# A nanobody against a GntR family regulator, edit by edit

A phenylalanine sits on a helix of the target, offering a hydrophobic ring amid mostly charged and polar neighbours. The target is a GntR family transcriptional regulator from Bacteroidales, possibly just one domain of it, and the binder is a nanobody (VHH). All the complexes here are computer models, and the binding outcomes drawn from them are predictions, not measurements.

Target sequence: MEFKTERPIYRQIADYCFARILAGEWPPGSRIPSVRELAVMMTVNTHTVLKAFEFLQSHGIIAPRRGMGFYLTDDAPQRIAATRREDFFSSTVPALAEEMRLLGITPDQLLEALAATTATVHN

Starting nanobody: EVQLLESGGGEVQPGGSLRLSCAASGFIFRYLFMHWYRQAPGKQREWVSTINDDGITNYAESVKGRFTISRDNAKNTLYLQMSSLRAEDTAVYYCAQVNSNIGYTIVWGQGTLVTVKP

Folding the sequences together gives this model.
């Protein structure tokens, strides 16, 4: 039996970058490690890092500066938050909906459980 | 099931303009980022532009200032307004949605051909 991985390698590289940015290790406007530097650091091929950079660039988190590599955008933390919100609707919700279908869980049952869980966390 | 259908491609002269459309169905369009990609003959698909759920846009350097991405959430439609077209813009243009349900697959439309001829 083969188990599916939750995230492709290029998304795990993006998550690593998110953590560095959110922790302040890479401040807004700073240069991030190059494709080659990250490939060495994380022991992955450069094509996988390039795919991660395309993802980060398309989501507004990094931008190229001609001849100077890639730099964080000024609003990278907000762009990371927006990316995580999209992941919720594009990944978490469909996965949840499929599990509910398989288990026969209704939307009303889910809403009841969420209300109870939210009340417990906030009390 | 997610379905994407591009339209609006055609032949134009250099400096001309085209507007591409993508009709989307099978997902909650308003919550998701939408993307345009293109593939020139003999080349790999490349990212062109992205618009997020709040309407904030990003562009590849090669198209910045010439292309405008937009969306109409009431019509579940994505647009790409292309202007100041150049020969290097000749490609099949694809709209795309990242479907992360299983393995973060990218869902592609069938594509629409844009040809810029001198």
């Amino acid at each position: 039996m083969e188990f599916k991985t939750e995230r492709p390698i290029y998304r795990q590289i993006a998550d690593y970058c998110f953590a560095r940015i959110l922790a302040g290790e890479w401040p807004p406007g700073s240069r991030i490690p190059s494709v080659r530097e990250l490939a060495v650091m994380m022991t992955v091929n450069t094509h996988t890092v390039l795919k991660a950079f395309e993802f980060l660039q398309s989501h507004g988190i990094i931008a190229p500066r001609r001849g100077m590599g890639f730099y964080l955008t000024d609003d990278a933390p907000q762009r990371i938050a927006a990316t995580r919100r999209e992941d919720f609707f594009s990944s978490t919700v469909p996965a949840l909906a499929e599990e509910m279908r398989l288990l026969g869980i209704t939307p009303d049952q889910l809403l009841e459980a969420l209300a109870a869980t939210t009340a417990t966390v906030h009390n | 099931e997610v379905q994407l259908l591009e339209s609006g491609g055609g032949e134009v002269q250099p400096g001309g303009s085209l507007r591409l459309s993508c009709a989307a169905s099978g997902f909650i369009f308003r919550y998701l980022f939408m993307h345009w990609y293109r593939q020139a003959p003999g080349k790999q698909r490349e990212w062109v532009s992205t618009i997020n759920d709040d309407g904030i846009t990003n562009y590849a350097e090669s198209v910045k200032g010439r292309f405008t991405i937009s969306r109409d959430n009431a019509k579940n439609t994505l647009y790409l307004q292309m202007s100041s077209l150049r020969a290097e813009d000749t490609a099949v243009y694809y709209c795309a949605q990242v479907n992360s349900n299983i393995g973060y697959t990218i869902v592609w439309g069938q594509g629409t051909l844009v040809t810029v001829k001198p």

Residues are numbered sequentially along each chain, without an antibody numbering scheme.

The target's phenylalanine is F89, and at the start Y31 and L32 of the binder's CDR1 rest against it. Their neighbour F33 lies against target H59, A82 and E86. CDR2 meets target S58, R79 and R85, framework residue W47 covers target E54, Q57 and S58, and CDR3 reaches the target around R7 and S90.

## 1. L32S

L32S greatly reduces predicted binding. The CDR1 leucine lies against target F89 and S90, whereas the serine variant cannot be placed reliably on the target. A small polar side chain is probably a poor substitute for a hydrocarbon surface beside an aromatic ring. The start remains the running best.

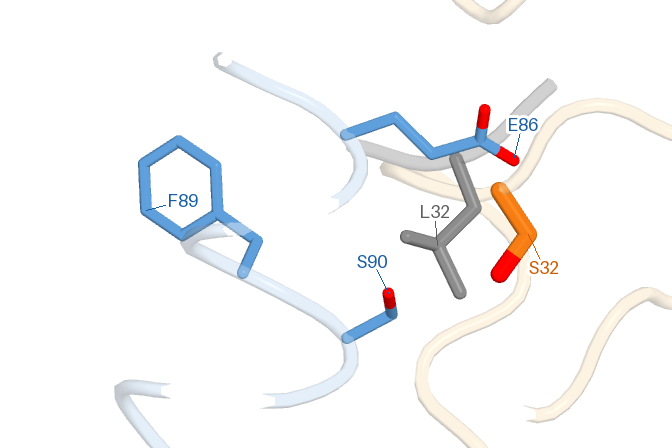
L32S beside target E86, F89 and S90, with the old side chain in gray, the new one in orange and target residues in blue. Only one of the repeated predictions is pictured each time, with dashes for its possible hydrogen bonds; the text follows the consensus of the predictions, so the two can differ.

## 2. F33V

F33V gives a far poorer predicted binder and is dropped. The CDR1 phenylalanine contacts target H59, A82 and E86, and its backbone hydrogen-bonds to E86. With valine, no dependable complex emerges. Valine is hydrophobic too, but may lack the reach and flat face needed to bridge these helices.

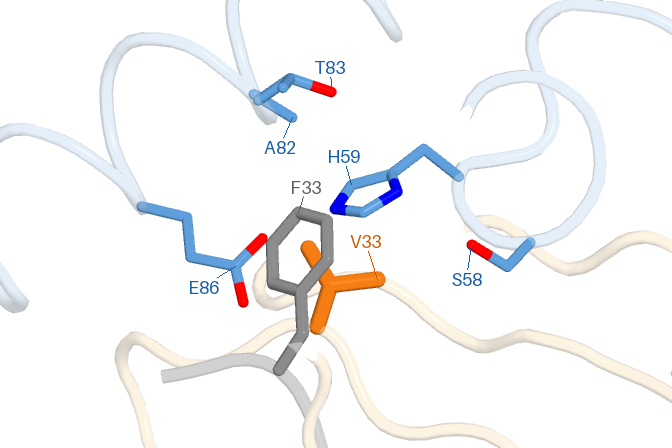
F33V with target S58, H59, A82, T83 and E86.

## 3. Y31L

Y31L improves predicted binding and becomes the running best. Both side chains rest on target F89 from CDR1. Elsewhere, binder W47 gains a backbone hydrogen bond to target E54, while binder S100 loses its hydrogen bond to target S90. Leucine is a reasonable partner for a phenyl ring, but these contacts do not clearly explain the gain.

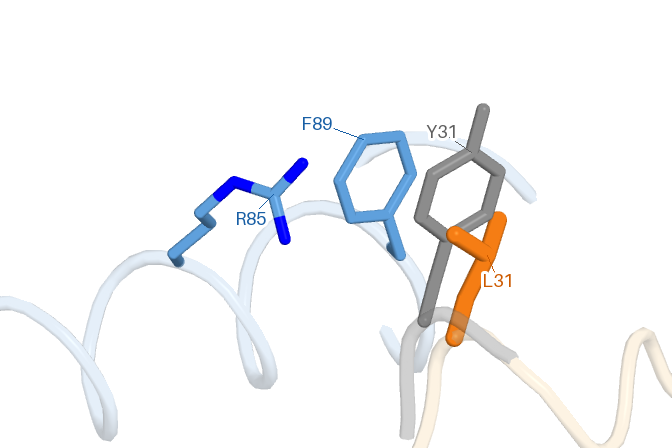
Y31L with target R85 and F89.

## 4. F33L

With F33L, predicted binding is sharply reduced, so phenylalanine stays. In the running best its contacts are target H59, A82, T83 and E86, while the leucine variant has no trustworthy placement. Since leucine is larger than valine and still falls short, the site probably favors an aromatic ring over hydrophobicity alone.

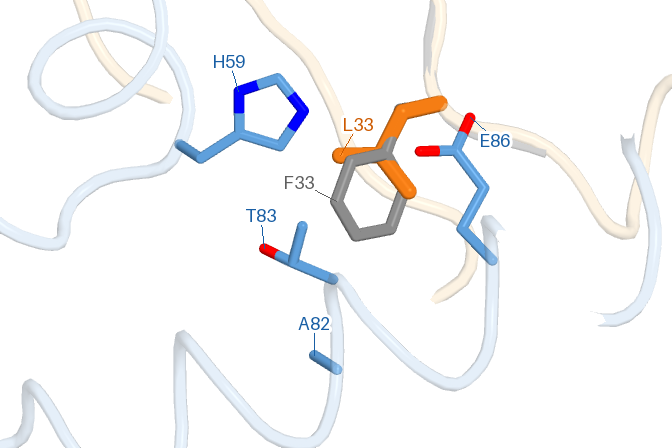
F33L laid onto the earlier design's pose, with target H59, A82, T83 and E86.

## 5. N58S

N58S, in CDR2, makes a much poorer predicted binder and is set aside. In the running best, the asparagine only grazes target Q57, S58, H59, G60 and R79. With serine, the binding arrangement becomes uncertain. Such light contacts do not account for so large a loss.

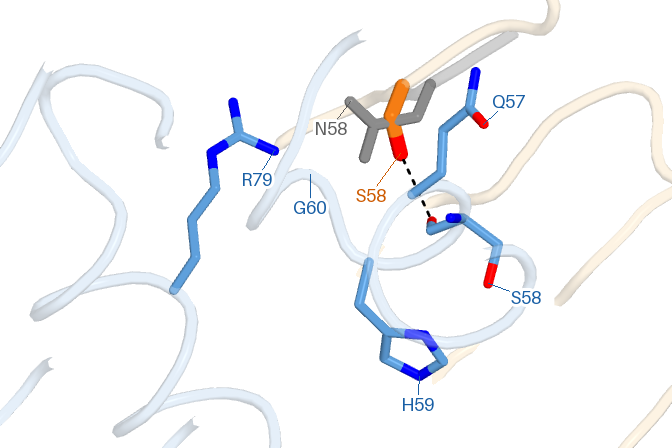
Binder edit N58S with target Q57, S58, H59, G60 and R79.

## 6. F33V

F33V, now in the design carrying L31, again reduces predicted binding severely. The phenylalanine's fit against target H59, A82, T83 and E86 gives way to a complex too uncertain to interpret. The edit at binder position 31 has apparently not eased the need for the ring, and F33 is retained.

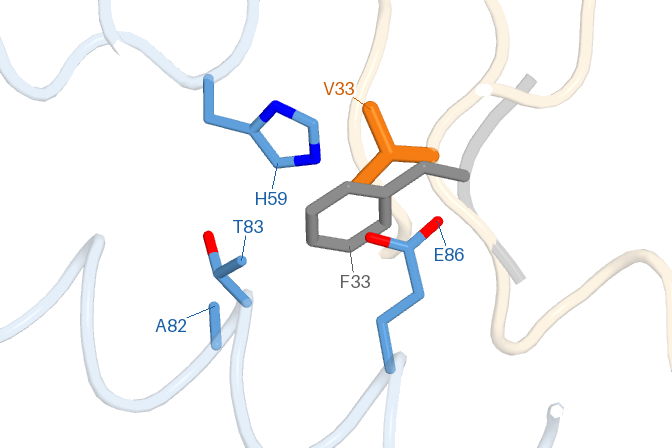
F33V with target H59, A82, T83 and E86.

## 7. Y104E

Y104E leaves predicted binding essentially unchanged. The CDR3 tyrosine lies against target R7, P8 and S91. Glutamate keeps the P8 contact and meets target Y10, to which it hydrogen-bonds. Binder N99 also gains hydrogen bonds to target S91 and the S90 backbone, and binder S100 bonds to target R11. The new polar contacts may offset the lost aromatic packing. The running best keeps Y104.

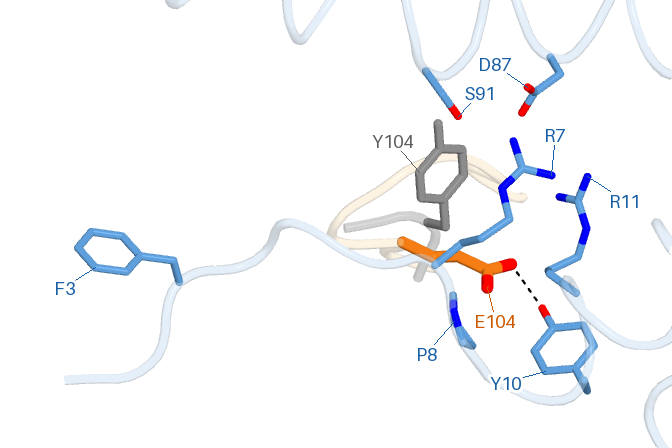
Y104E with target F3, R7, P8, Y10, R11, D87 and S91.

## 8. L32W

L32W yields a far poorer predicted binder and is discarded. Leucine nestles against target E86, F89 and S90, but the tryptophan variant finds no convincing fit. Its indole may be too bulky for this space, which suggests that extra hydrophobic surface is of little use in the wrong shape.

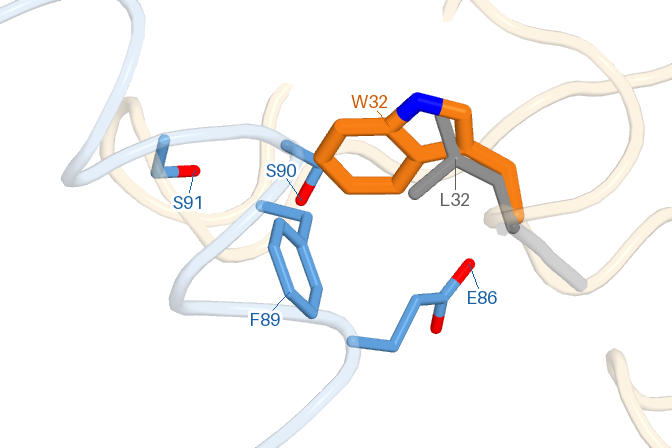
L32W laid onto the earlier design's pose, with target E86, F89, S90 and S91.

## 9. L32D

After L32D, predicted binding is greatly reduced. Leucine's contacts with target E86, F89 and S90 are replaced by no reliable arrangement. Aspartate would bring a negative charge near E86 and offer little nonpolar surface to F89, and either could contribute. Leucine stays.

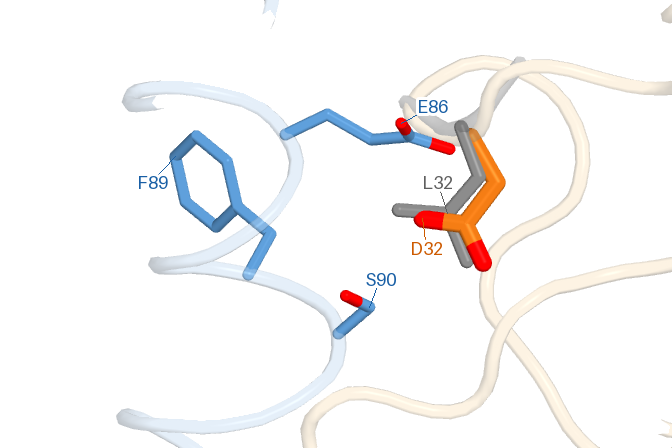
L32D laid onto the earlier design's pose, with target E86, F89 and S90.

## 10. N52H

N52H produces a better predicted binder. The CDR2 asparagine has no lasting contact with the target. Histidine rests against target H59 and hydrogen-bonds to target R79 and the backbone of target S58. Nearby, binder D54 gains a salt bridge with R79. The imidazole ring seems to fill unused space while supplying polar atoms suited to its surroundings. The running best is now Y31L+N52H.

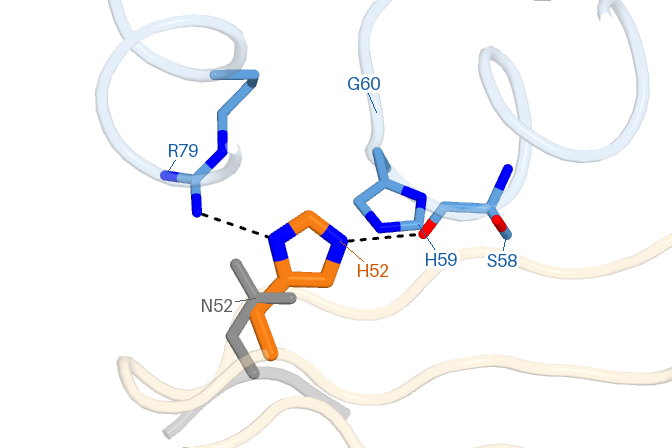
N52H with target S58, H59, G60 and R79.

## 11. L32G

L32G reduces predicted binding and is not kept. Where leucine covers target E86, F89 and S90, glycine merely brushes E86. Lost side-chain packing is the simplest explanation, though glycine may also loosen CDR1.

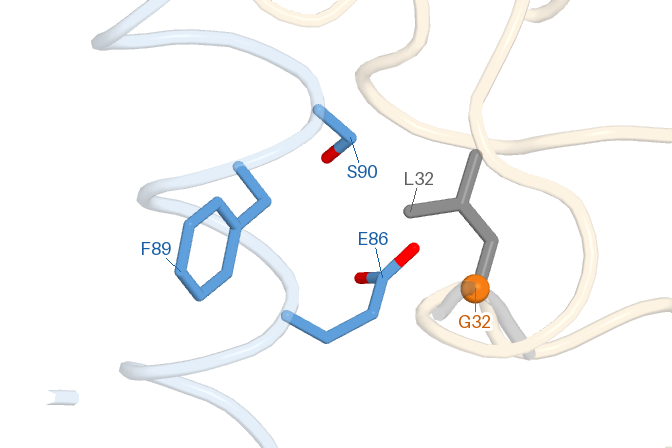
L32G with target E86, F89 and S90.

## 12. S100Q

With S100Q, predicted binding is about the same. The CDR3 serine skims target S90 and S91, and glutamine skims only S90. Neither is closely engaged, which may be why extra length matters so little. The running best keeps serine.

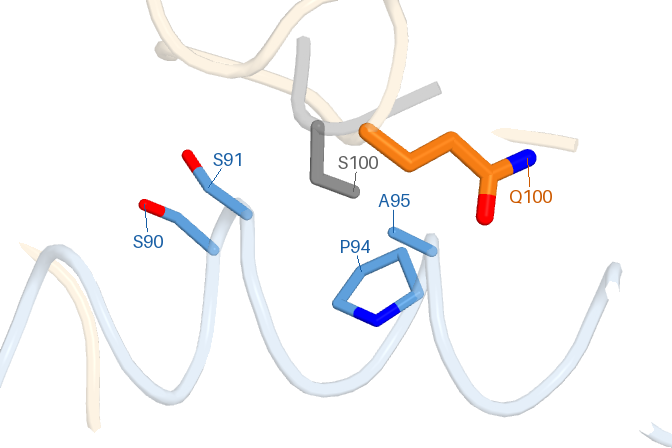
S100Q with target S90, S91, P94 and A95.

## 13. L32S

L32S, made this time in Y31L+N52H, gives a poorer predicted binder. Serine loses leucine's packing against target F89 and S90 and keeps just a faint contact with E86. The penalty is smaller than in trial 1, perhaps because the added CDR2 contacts help hold the complex in place. Leucine is retained, having outperformed smaller, larger and charged replacements.

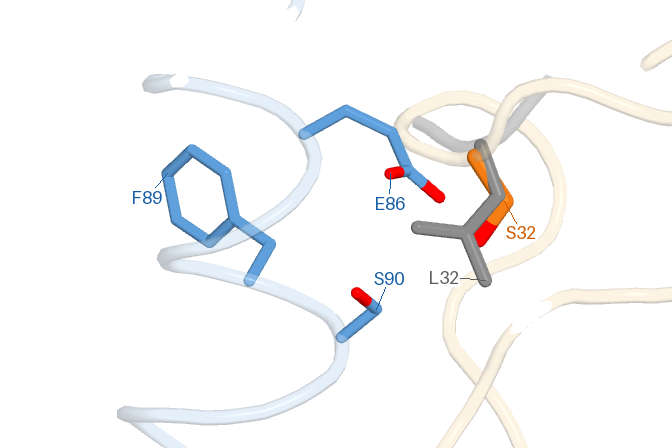
L32S with target E86, F89 and S90.

## 14. D53L

D53L reduces predicted binding drastically, so aspartate stays. This CDR2 residue forms a salt bridge with target R85, and with leucine the nanobody has no well-defined position on the target. Leucine is similarly branched but uncharged, so the lost charge pairing is the likely cause.

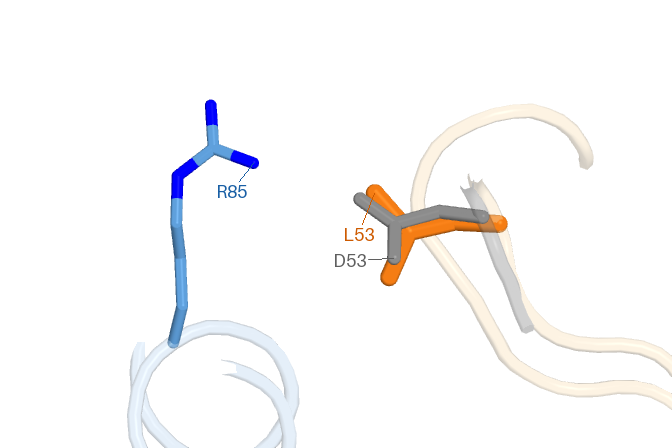
D53L with target R85.

## 15. N58T

With N58T, predicted binding is improved. The binder's asparagine rests against target S58, and threonine keeps that contact while adding a hydrogen bond to the same residue's backbone. Its branched side chain may hold the hydroxyl in a useful orientation near the end of the target helix. The running best becomes Y31L+N52H+N58T.

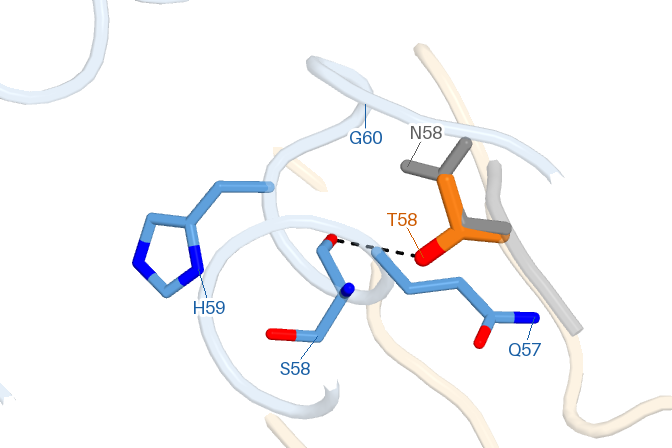
Binder edit N58T with target Q57, S58, H59 and G60.

## 16. I56G

The I56G variant is a poorer predicted binder and is dropped. The CDR2 isoleucine leans on target R79, while glycine makes no persistent contact. Arginine has a hydrocarbon stem as well as a charged tip, so nonpolar packing plausibly complements the polar contacts from binder H52 and D54.

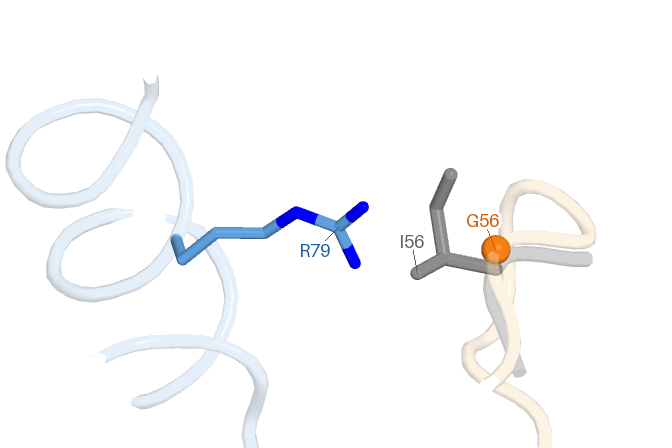
I56G with target R79.

## 17. L31Y

L31Y, which restores the starting residue, leaves predicted binding about level. Either side chain lies against target F89. Leucine's advantage in trial 3 is not evident here, so it may depend on the rest of the interface. The running best keeps L31.

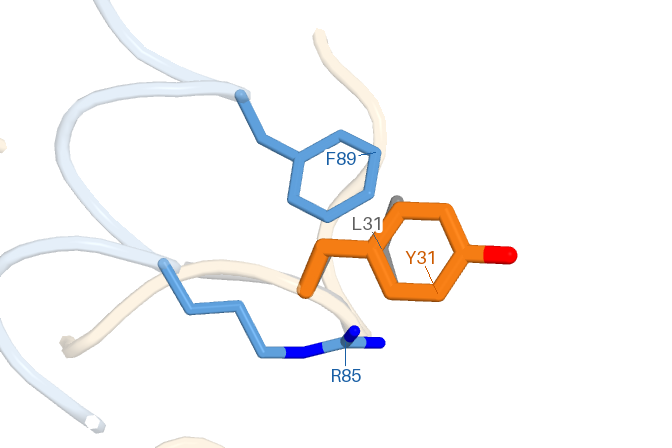
L31Y with target R85 and F89.

## 18. T58S

T58S reduces predicted binding, and threonine stays. Both binder residues touch target S58, but serine hydrogen-bonds to the backbone of target Q57 instead of that of S58. Threonine's methyl group may add packing and steer the hydroxyl. Serine also trails asparagine in trial 5, consistent with its being too small for this position.

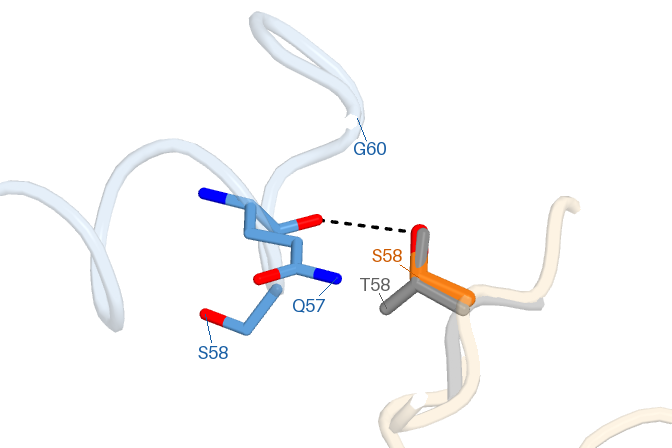
Binder edit T58S with target Q57, S58 and G60.

## The overall best design

The best design is Y31L+N52H+N58T. It is a far better predicted binder than the start, although confidence in its modelled interface is only moderate.

Final nanobody: EVQLLESGGGEVQPGGSLRLSCAASGFIFRLLFMHWYRQAPGKQREWVSTIHDDGITTYAESVKGRFTISRDNAKNTLYLQMSSLRAEDTAVYYCAQVNSNIGYTIVWGQGTLVTVKP

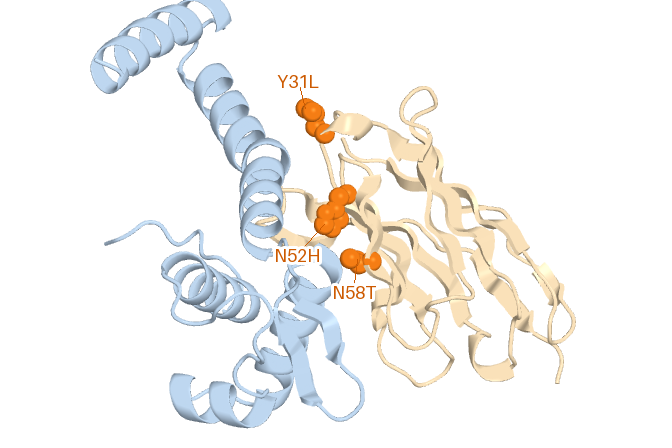
The whole final complex, with the target in pale blue, the binder in pale orange and side chains that differ from the start as orange spheres.

## What this target wants from a binder

The predictions favor a closely fitted hydrophobic pair in CDR1: leucine at 32 against target E86, F89 and S90, and phenylalanine at 33 against target H59, A82 and E86. Binder position 31 can cover target F89 with leucine or tyrosine, with leucine ahead in one background and level in another.

In CDR2, they favor histidine at 52 to reach target S58, H59 and R79, aspartate at 53 to pair with target R85, isoleucine at 56 to lie against R79, and threonine at 58 to hydrogen-bond to the target backbone. Binder W47, D54 and E61 also contact the target in the final model, but no edit tests their importance. CDR3 appears more tolerant, accepting glutamine at 100 or glutamate at 104 with little predicted change.

The predictions argue against small, charged or very bulky residues at binder position 32, valine or leucine in place of the ring at 33, a nonpolar replacement for the acid at 53, glycine at 56 and serine at 58.